The target was an ester cyclase from Actinomycetes, possibly a single domain of it, and the starting design was a 113-residue nanobody. All structures and binding changes here came from a computational model assessing predicted interfaces, with nothing measured.

Target sequence: MTEDTDAMLRRLERAWNDQDIETIAGLFTDDCVYEDFAEGAYVTAPDGVREFAAAVYATMPDFSLTLRRIGTGPTHGVSEWTITATWRGEFEGVDRTGTRVEFSGLSMYEFADGRIKRNSDCWDYTVLAKQMRVLPERLREVL

Starting nanobody: QVQLQESGGGLVQAGGSLRLSCAASGNTKSIYFMGWYRQAPGKEREFVAAIAWNGNAVYADSVKGRFTISRDNAKNTVYLQMNSLKPEDTAVYYCASSSGSYWGQGTQVTVSS

Computed backbone of the complex, before any changes:
């Protein structure tokens, strides 16, 4: 039980690092939700997960994910992770191609039917914004 | 189901500008990473630019510095501002999701010498 859910998160980690979008999507239930609180992203169904992953790899073609710690039970799990990459393209409307990034966060998971029903990423966007040397638009809107 | 509808194509002289629009309708929660592709007669379809829901964008080298992709999430619309147009930019421009699941009908862009 716990071994199976731990193994599922390690499969997810490996699939992300292999850029295997179809395996990533296959780890999610048909009615899944993928959300990222820092970016304000919210997508549904495995097709939405594919779209989110495609955006990650387009902007971070050398994306690397490390699940430093995981803790899972039969219905829920958490991970503590670090991402490293070299950015490609624009960030907040400014070309930051070649910028090295490293940021950490936590994710919560809900499991159903041996798959992931919900994946919620939580991390500090200002860490990335500082590395990119860009003031996020959302902060400008409140000033 | 998502429907994509392009607009803004046309005929323009070299050095001119054109702005393409792609409006998405239907279940827009399944679209996150949208872009533009183009196909000239007798050639393979090629990537032009794409933008994620959060505004992060990537460009093909051939258009970088001349084209700008943007989006208005409130209107579920993606835009391609094309400046300094060249005859080799002549093509049918397609709006599409990166997963390949959703494609627009295409809009013709013709750049005359």
């Amino acid at each position: 039980m716990t071994e199976d859910t731990d193994a599922m998160l390690r499969r997810l980690e490996r699939a992300w690092n292999d850029q295997d979008i179809e395996t990533i999507a296959g780890l999610f239930t048909d009615d899944c939700v993928y959300e990222d609180f820092a970016e304000g992203a919210y997508v549904t169904a495995p097709d939405g997960v594919r779209e989110f992953a495609a955006a990650v790899y387009a902007t971070m073609p050398d994306f690397s994910l490390t699940l430093r710690r995981i803790g899972t039970g039969p219905t829920h799990g958490v991970s503590e992770w670090t991402i490293t990459a070299t950015w490609r393209g624009e960030f907040e409307g400014v070309d930051r191609t070649g910028t090295r990034v490293e940021f950490s966060g936590l994710s919560m998971y809900e499991f159903a039917d041996g798959r992931i029903k919900r994946n919620s990423d939580c991390w500090d966007y200002t860490v990335l914004a500082k590395q990119m040397r860009v003031l996020p638009e959302r902060l400008r809107e409140v000033l | 189901q998502v429907q994509l509808q392009e607009s803004g194509g046309g005929l323009v002289q070299a050095g001119g500008s054109l702005r393409l629009s792609c409006a998405a309708s239907g279940n827009t929660k399944s679209i996150y990473f949208m872009g533009w592709y183009r196909q000239a007669p007798g050639k393979e379809r090629e990537f032009v630019a794409a933008i994620a829901w959060n505004g992060n964008a990537v460009y093909a080298d051939s258009v970088k510095g001349r084209f700008t992709i943007s989006r208005d999430n409130a209107k579920n619309t993606v835009y391609l501002q094309m400046n300094s147009l060249k005859p080799e930019d002549t093509a049918v421009y397609y709006c599409a999701s990166s997963s390949g699941s959703y494609w627009g009908q295409g809009t013709q862009v013709t750049v005359s010498s």

Residues are numbered sequentially along each chain, not by an antibody scheme. The binder's CDR1 lay against a target helix, with Y32 on target A41, V43, E51, F52 and A55, and F33 on A54, A55 and A58. Target E51 took hydrogen bonds from binder F33, S97 and S99, and target E39 from binder Y32 and N54. CDR2 reached the target loop around E90, and framework K64 formed a salt bridge with target D95.

Each step edited the parent sequence, meaning the best design so far, and was compared with it.

## Step 1: F33I and N56G

F33I with N56G was expected to reduce affinity sharply. Binder F33 had covered the helix alanines, and N56 had rested on target W87 and F91. The variant could not be placed reliably; either smaller residue may have removed needed packing.

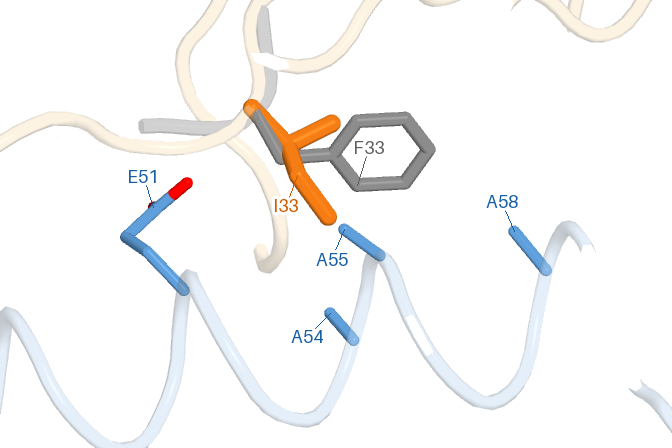
F33I overlaid on the parent's pose near target E51, A54, A55 and A58, with the old side chain gray, the new one orange and target residues blue. The close-ups each come from a single predicted structure, whose polar contacts are dashed; the description keeps to bonds found in a majority of the models.

## Step 2: K29D and W53R

The calculation favored K29D with W53R, and this became the parent sequence. In CDR2, binder R53 replaced tryptophan's packing on target G40 and A41 with a hydrogen bond to the Y42 backbone. CDR1 position 29 only grazed the target before and after. Neither edit could be credited alone.

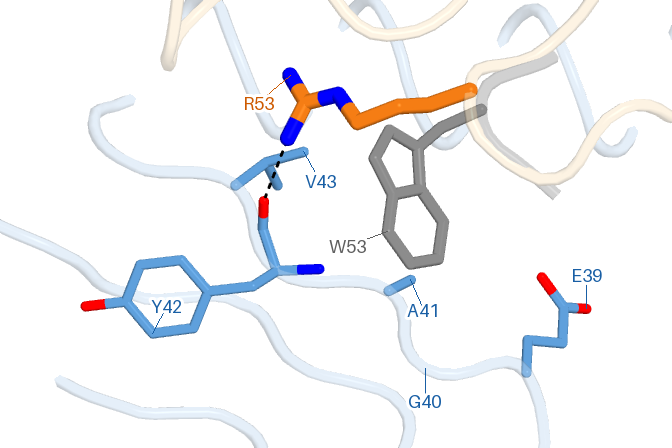
W53R beside target E39 through V43.

## Step 3: A57Q and S97Y

A57Q and S97Y were predicted to be very harmful together. Binder A57 had made a backbone-to-backbone hydrogen bond with target E90, and S97 had bonded to E51. No dependable pose emerged, perhaps because a larger side chain crowded one of these close contacts.

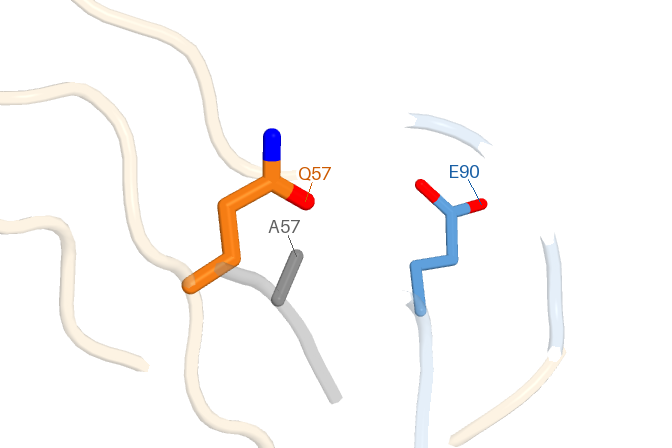
A57Q beside target E90.

## Step 4: S30K and V58E

For S30K with V58E, the predicted effect was strongly negative. Binder S30 had only skimmed the target, while V58 had packed on target A58 and T59. The new pose was uncertain, but glutamate may have been ill suited to a largely nonpolar patch near an acidic loop.

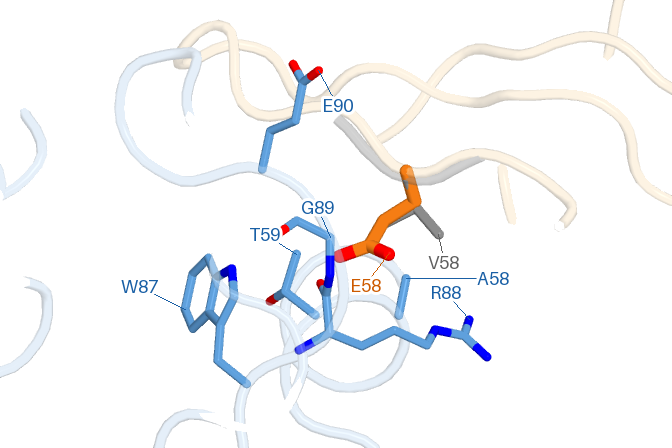
V58E overlaid on the parent's pose near target A58, T59 and W87 through E90.

## Step 5: S98F

S98F was predicted to be harmless but no help, and was not kept. The CDR3 serine had brushed target E51 and A54. Phenylalanine packed on A54, so there was apparently room for a ring but little reward.

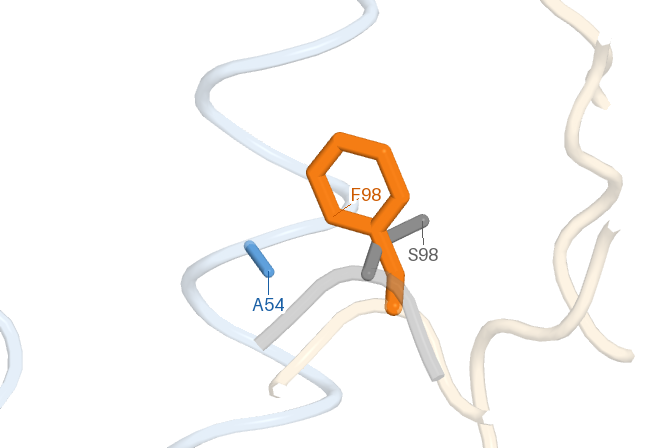
S98F beside target A54.

## Step 6: D29Y and R53Y

D29Y with R53Y was expected to leave affinity about unchanged, and the parent stayed. Binder Y29 remained marginal, while Y53 lost arginine's bond to the target Y42 backbone and found no lasting replacement. That bond therefore seemed dispensable.

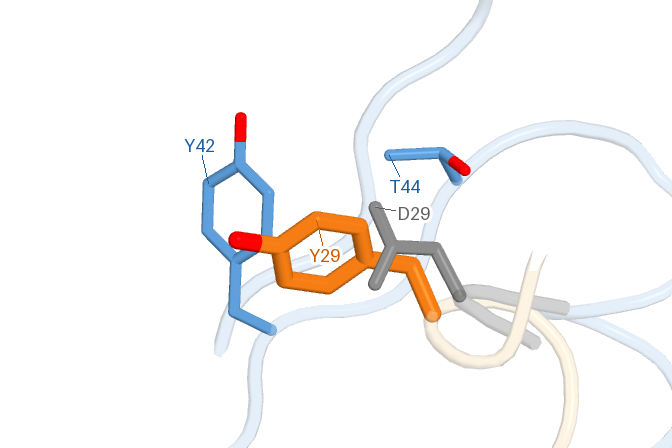
D29Y beside target Y42 and T44.

## Step 7: V58L and S99G

The variant carrying V58L and S99G was expected to be a much weaker binder. Binder L58 kept valine's contacts and added target R88. G99 bonded to target E51 through its backbone but lost the packing on R50. Despite new contacts elsewhere, binder Y32 and F33 lost contacts with E51, and F33 left A54, suggesting a disturbed fit on the helix.

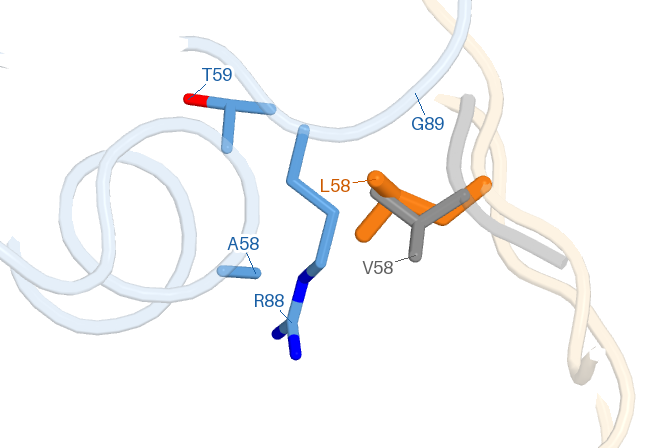
V58L beside target A58, T59, R88 and G89.

## Step 8: N56K

The calculation strongly disfavored N56K. Binder N56 had rested on target W87, and the lysine variant had no reliable pose. Although the target loop is acidic, fit at this position appeared to matter more than added positive charge.

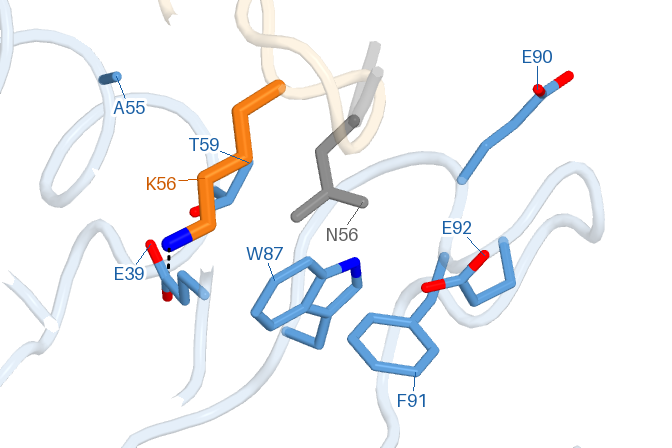
N56K among target E39, A55, T59, W87 and E90 through E92.

## Step 9: F33R and R53W

F33R with R53W was expected to reduce affinity greatly, and the model could not settle on a pose. Binder W53 had been tolerated in the starting design, so suspicion fell on R33, which put a charge where phenylalanine had covered target A54, A55 and A58.

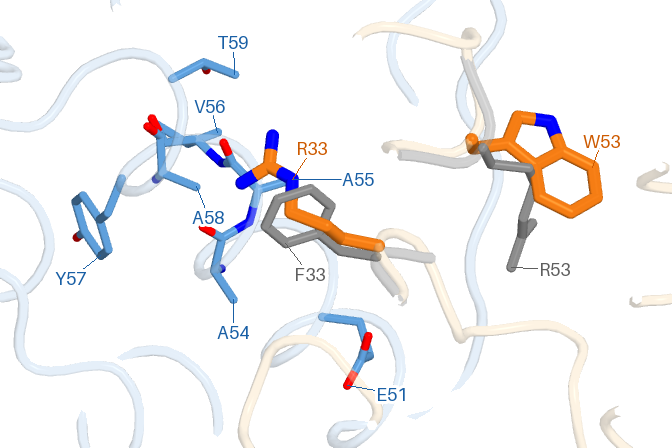
F33R and R53W overlaid on the parent's pose, with target E51 and A54 through T59.

## Step 10: N54R and V58T

The predicted effect of N54R with V58T was severely negative. Binder N54 had bonded to target E39, and V58 had packed on A58 and T59. Arginine may have been too long or threonine too polar; with no trustworthy pose, the cause stayed open.

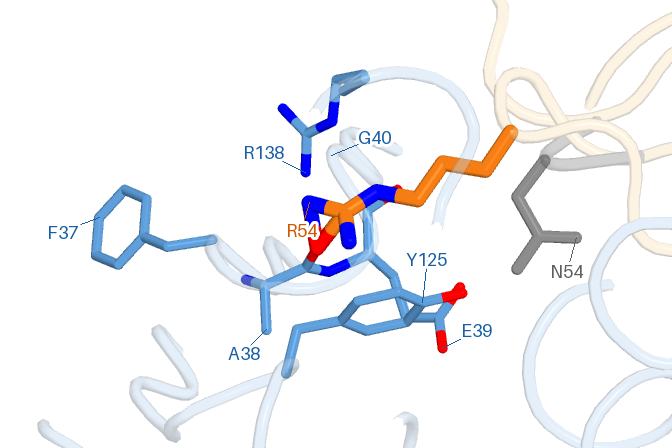
N54R near target F37 through G40, Y125 and R138.

## Step 11: S98G

S98G was expected to enhance affinity greatly and was carried forward. Where serine had made only glancing contact, binder G98 formed a backbone hydrogen bond to target E51. Binder F33 exchanged its own bond to E51 for packing against it. Glycine's flexibility plausibly let CDR3 turn a backbone NH toward the carboxylate.

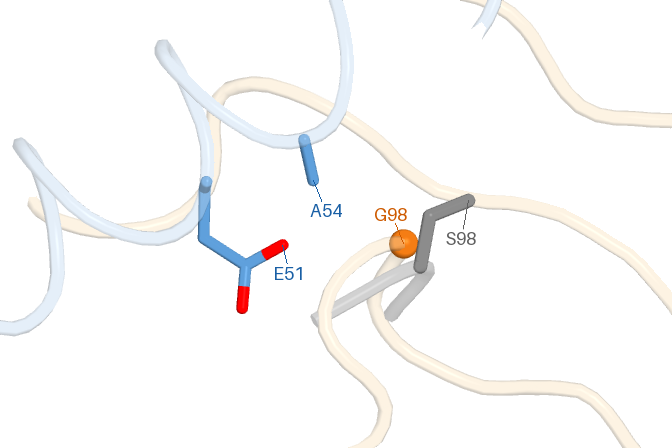
S98G beside target E51 and A54.

## Step 12: G100R and S101R

G100R with S101R was predicted to be harmful. Binder position 100 stayed clear of the target. R101, replacing a peripheral serine, gained a salt bridge to target D47 but also pressed against R50, and binder F33 lost its packing on E51. Repulsion between the arginines may have outweighed the bridge.

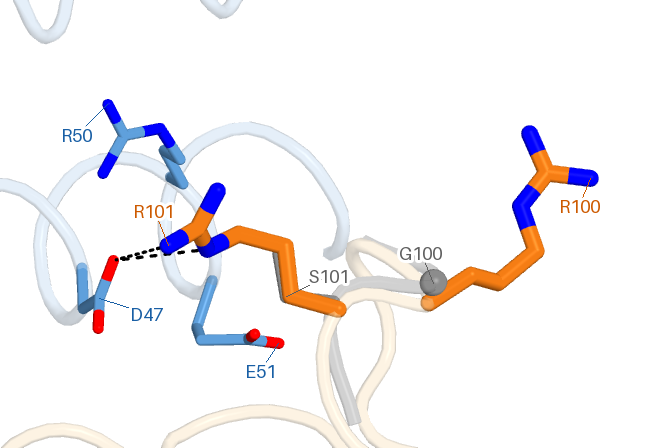
G100R and S101R, with target D47, R50 and E51.

## Step 13: I31F and A52I

I31F with A52I was expected to give a stronger binder and became the parent sequence. Binder I52 packed on target A55, which alanine had hardly reached, while position 31 made no persistent contact either way. Binder D29 now packed on target V43 and hydrogen-bonded to T44, though S30, N56 and V58 lost packing on target D47, W87 and T59, respectively. Filling space over A55 may have helped, but the edits were not separated.

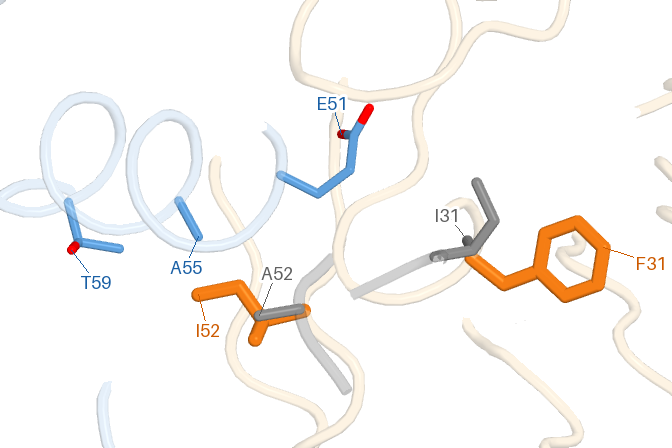
I31F and A52I, with target E51, A55 and T59.

## Step 14: D29F and N56P

D29F with N56P was heavily disfavored by the calculation. Binder F29 left target V43 and T44 for D47 and G48, and R53 lost its bond to Y42. Binder N56 had by now packed on target E90 and bonded to the E92 backbone; proline, which cannot donate a hydrogen bond, only grazed that loop.

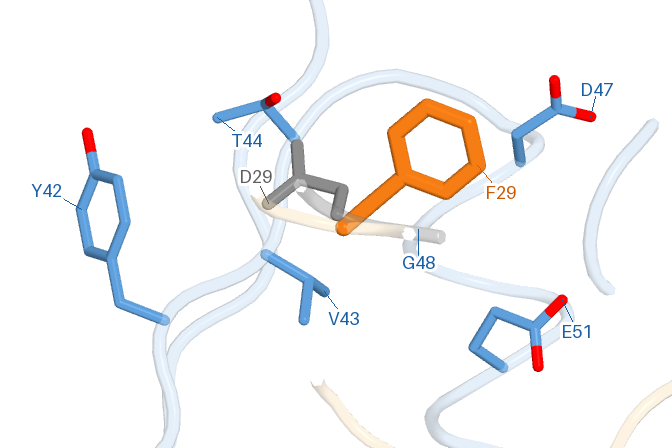
D29F near target Y42 through T44, D47, G48 and E51.

## Step 15: D29T and V58L

The predicted effect of D29T with V58L was roughly neutral, so neither was kept. Binder T29 touched target T44 without aspartate's hydrogen bonds, and R53 lost its Y42 bond. L58 added target A58, T59 and G89 to valine's R88 contact. This tolerance of leucine pointed toward S99G as the trouble in step 7, although the parents differed.

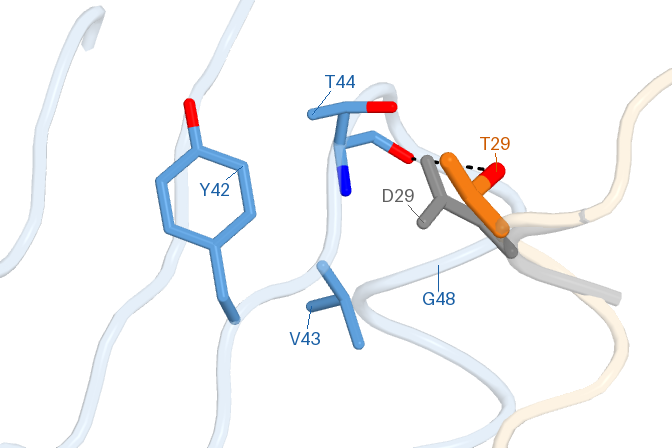
D29T beside target Y42 through T44 and G48.

## Step 16: F33P

F33P was predicted to be highly harmful, leaving no convincing pose. Binder F33 had spanned target E51, A54, A55 and A58. Proline probably could not cover that surface, and may also have distorted CDR1.

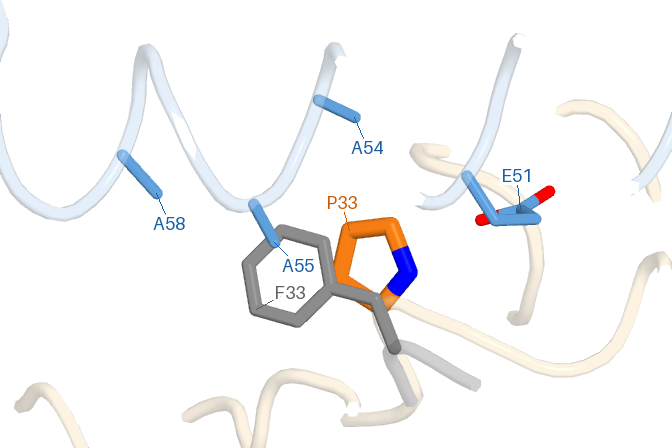
F33P overlaid on the parent's pose near target E51, A54, A55 and A58.

## Step 17: D29Y

D29Y alone was expected to change affinity little and was not kept. Binder Y29 traded the T44 hydrogen bonds for packing along target Y42, V43 and T44. Binder R53 lost its Y42 bond, while Y59 gained packing on target E90. Tolerance of an aromatic here suggested that N56P had been the main problem in step 14.

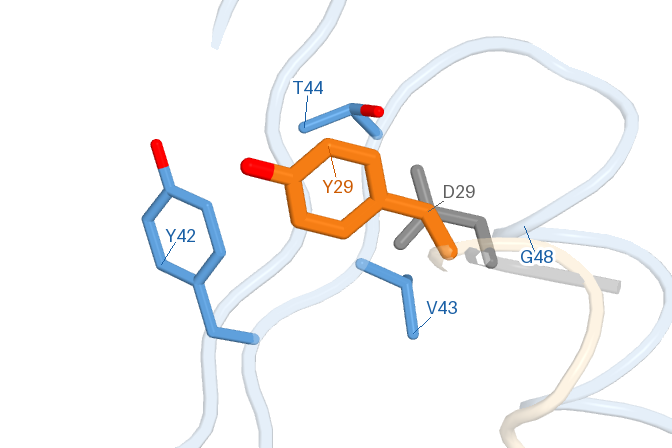
D29Y beside target Y42 through T44 and G48.

## The resulting design

The best design came from step 13 and carried K29D, I31F, A52I, W53R and S98G. It was expected to be a much stronger binder than the start, and its interface was predicted with confidence.

Final nanobody: QVQLQESGGGLVQAGGSLRLSCAASGNTDSFYFMGWYRQAPGKEREFVAAIIRNGNAVYADSVKGRFTISRDNAKNTVYLQMNSLKPEDTAVYYCASGSGSYWGQGTQVTVSS

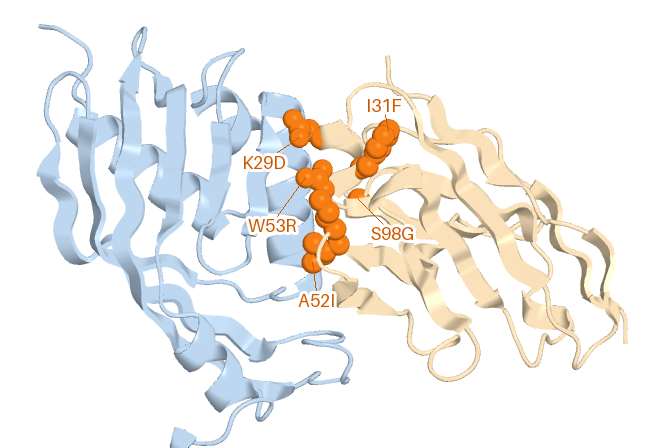
The final complex, with the target pale blue, the binder pale orange and side chains changed from the start as orange spheres.

## What this target wants

The predictions favored nonpolar cover on the target helix, with aromatics at binder positions 32 and 33 and possibly isoleucine at 52 over target A55. They favored small CDR3 residues donating hydrogen bonds to target E51: S97, S99 and especially G98, the only edit predicted to help on its own.

Around this core, the preferred design kept binder N54 on target E39, N56 and the A57 backbone against the E90 loop, and K64 paired with target D95. Binder position 58 accepted valine or, in the later parent, leucine. Positions 29 and 53 were permissive, and their hydrogen bonds appeared optional.

The predictions argued against proline at binder position 33 and lysine at 56. Paired edits also cast doubt on any other replacement at those positions, polar residues at 58, bulk at 54, 57 or 97, glycine at 99, and positive charge beside target R50.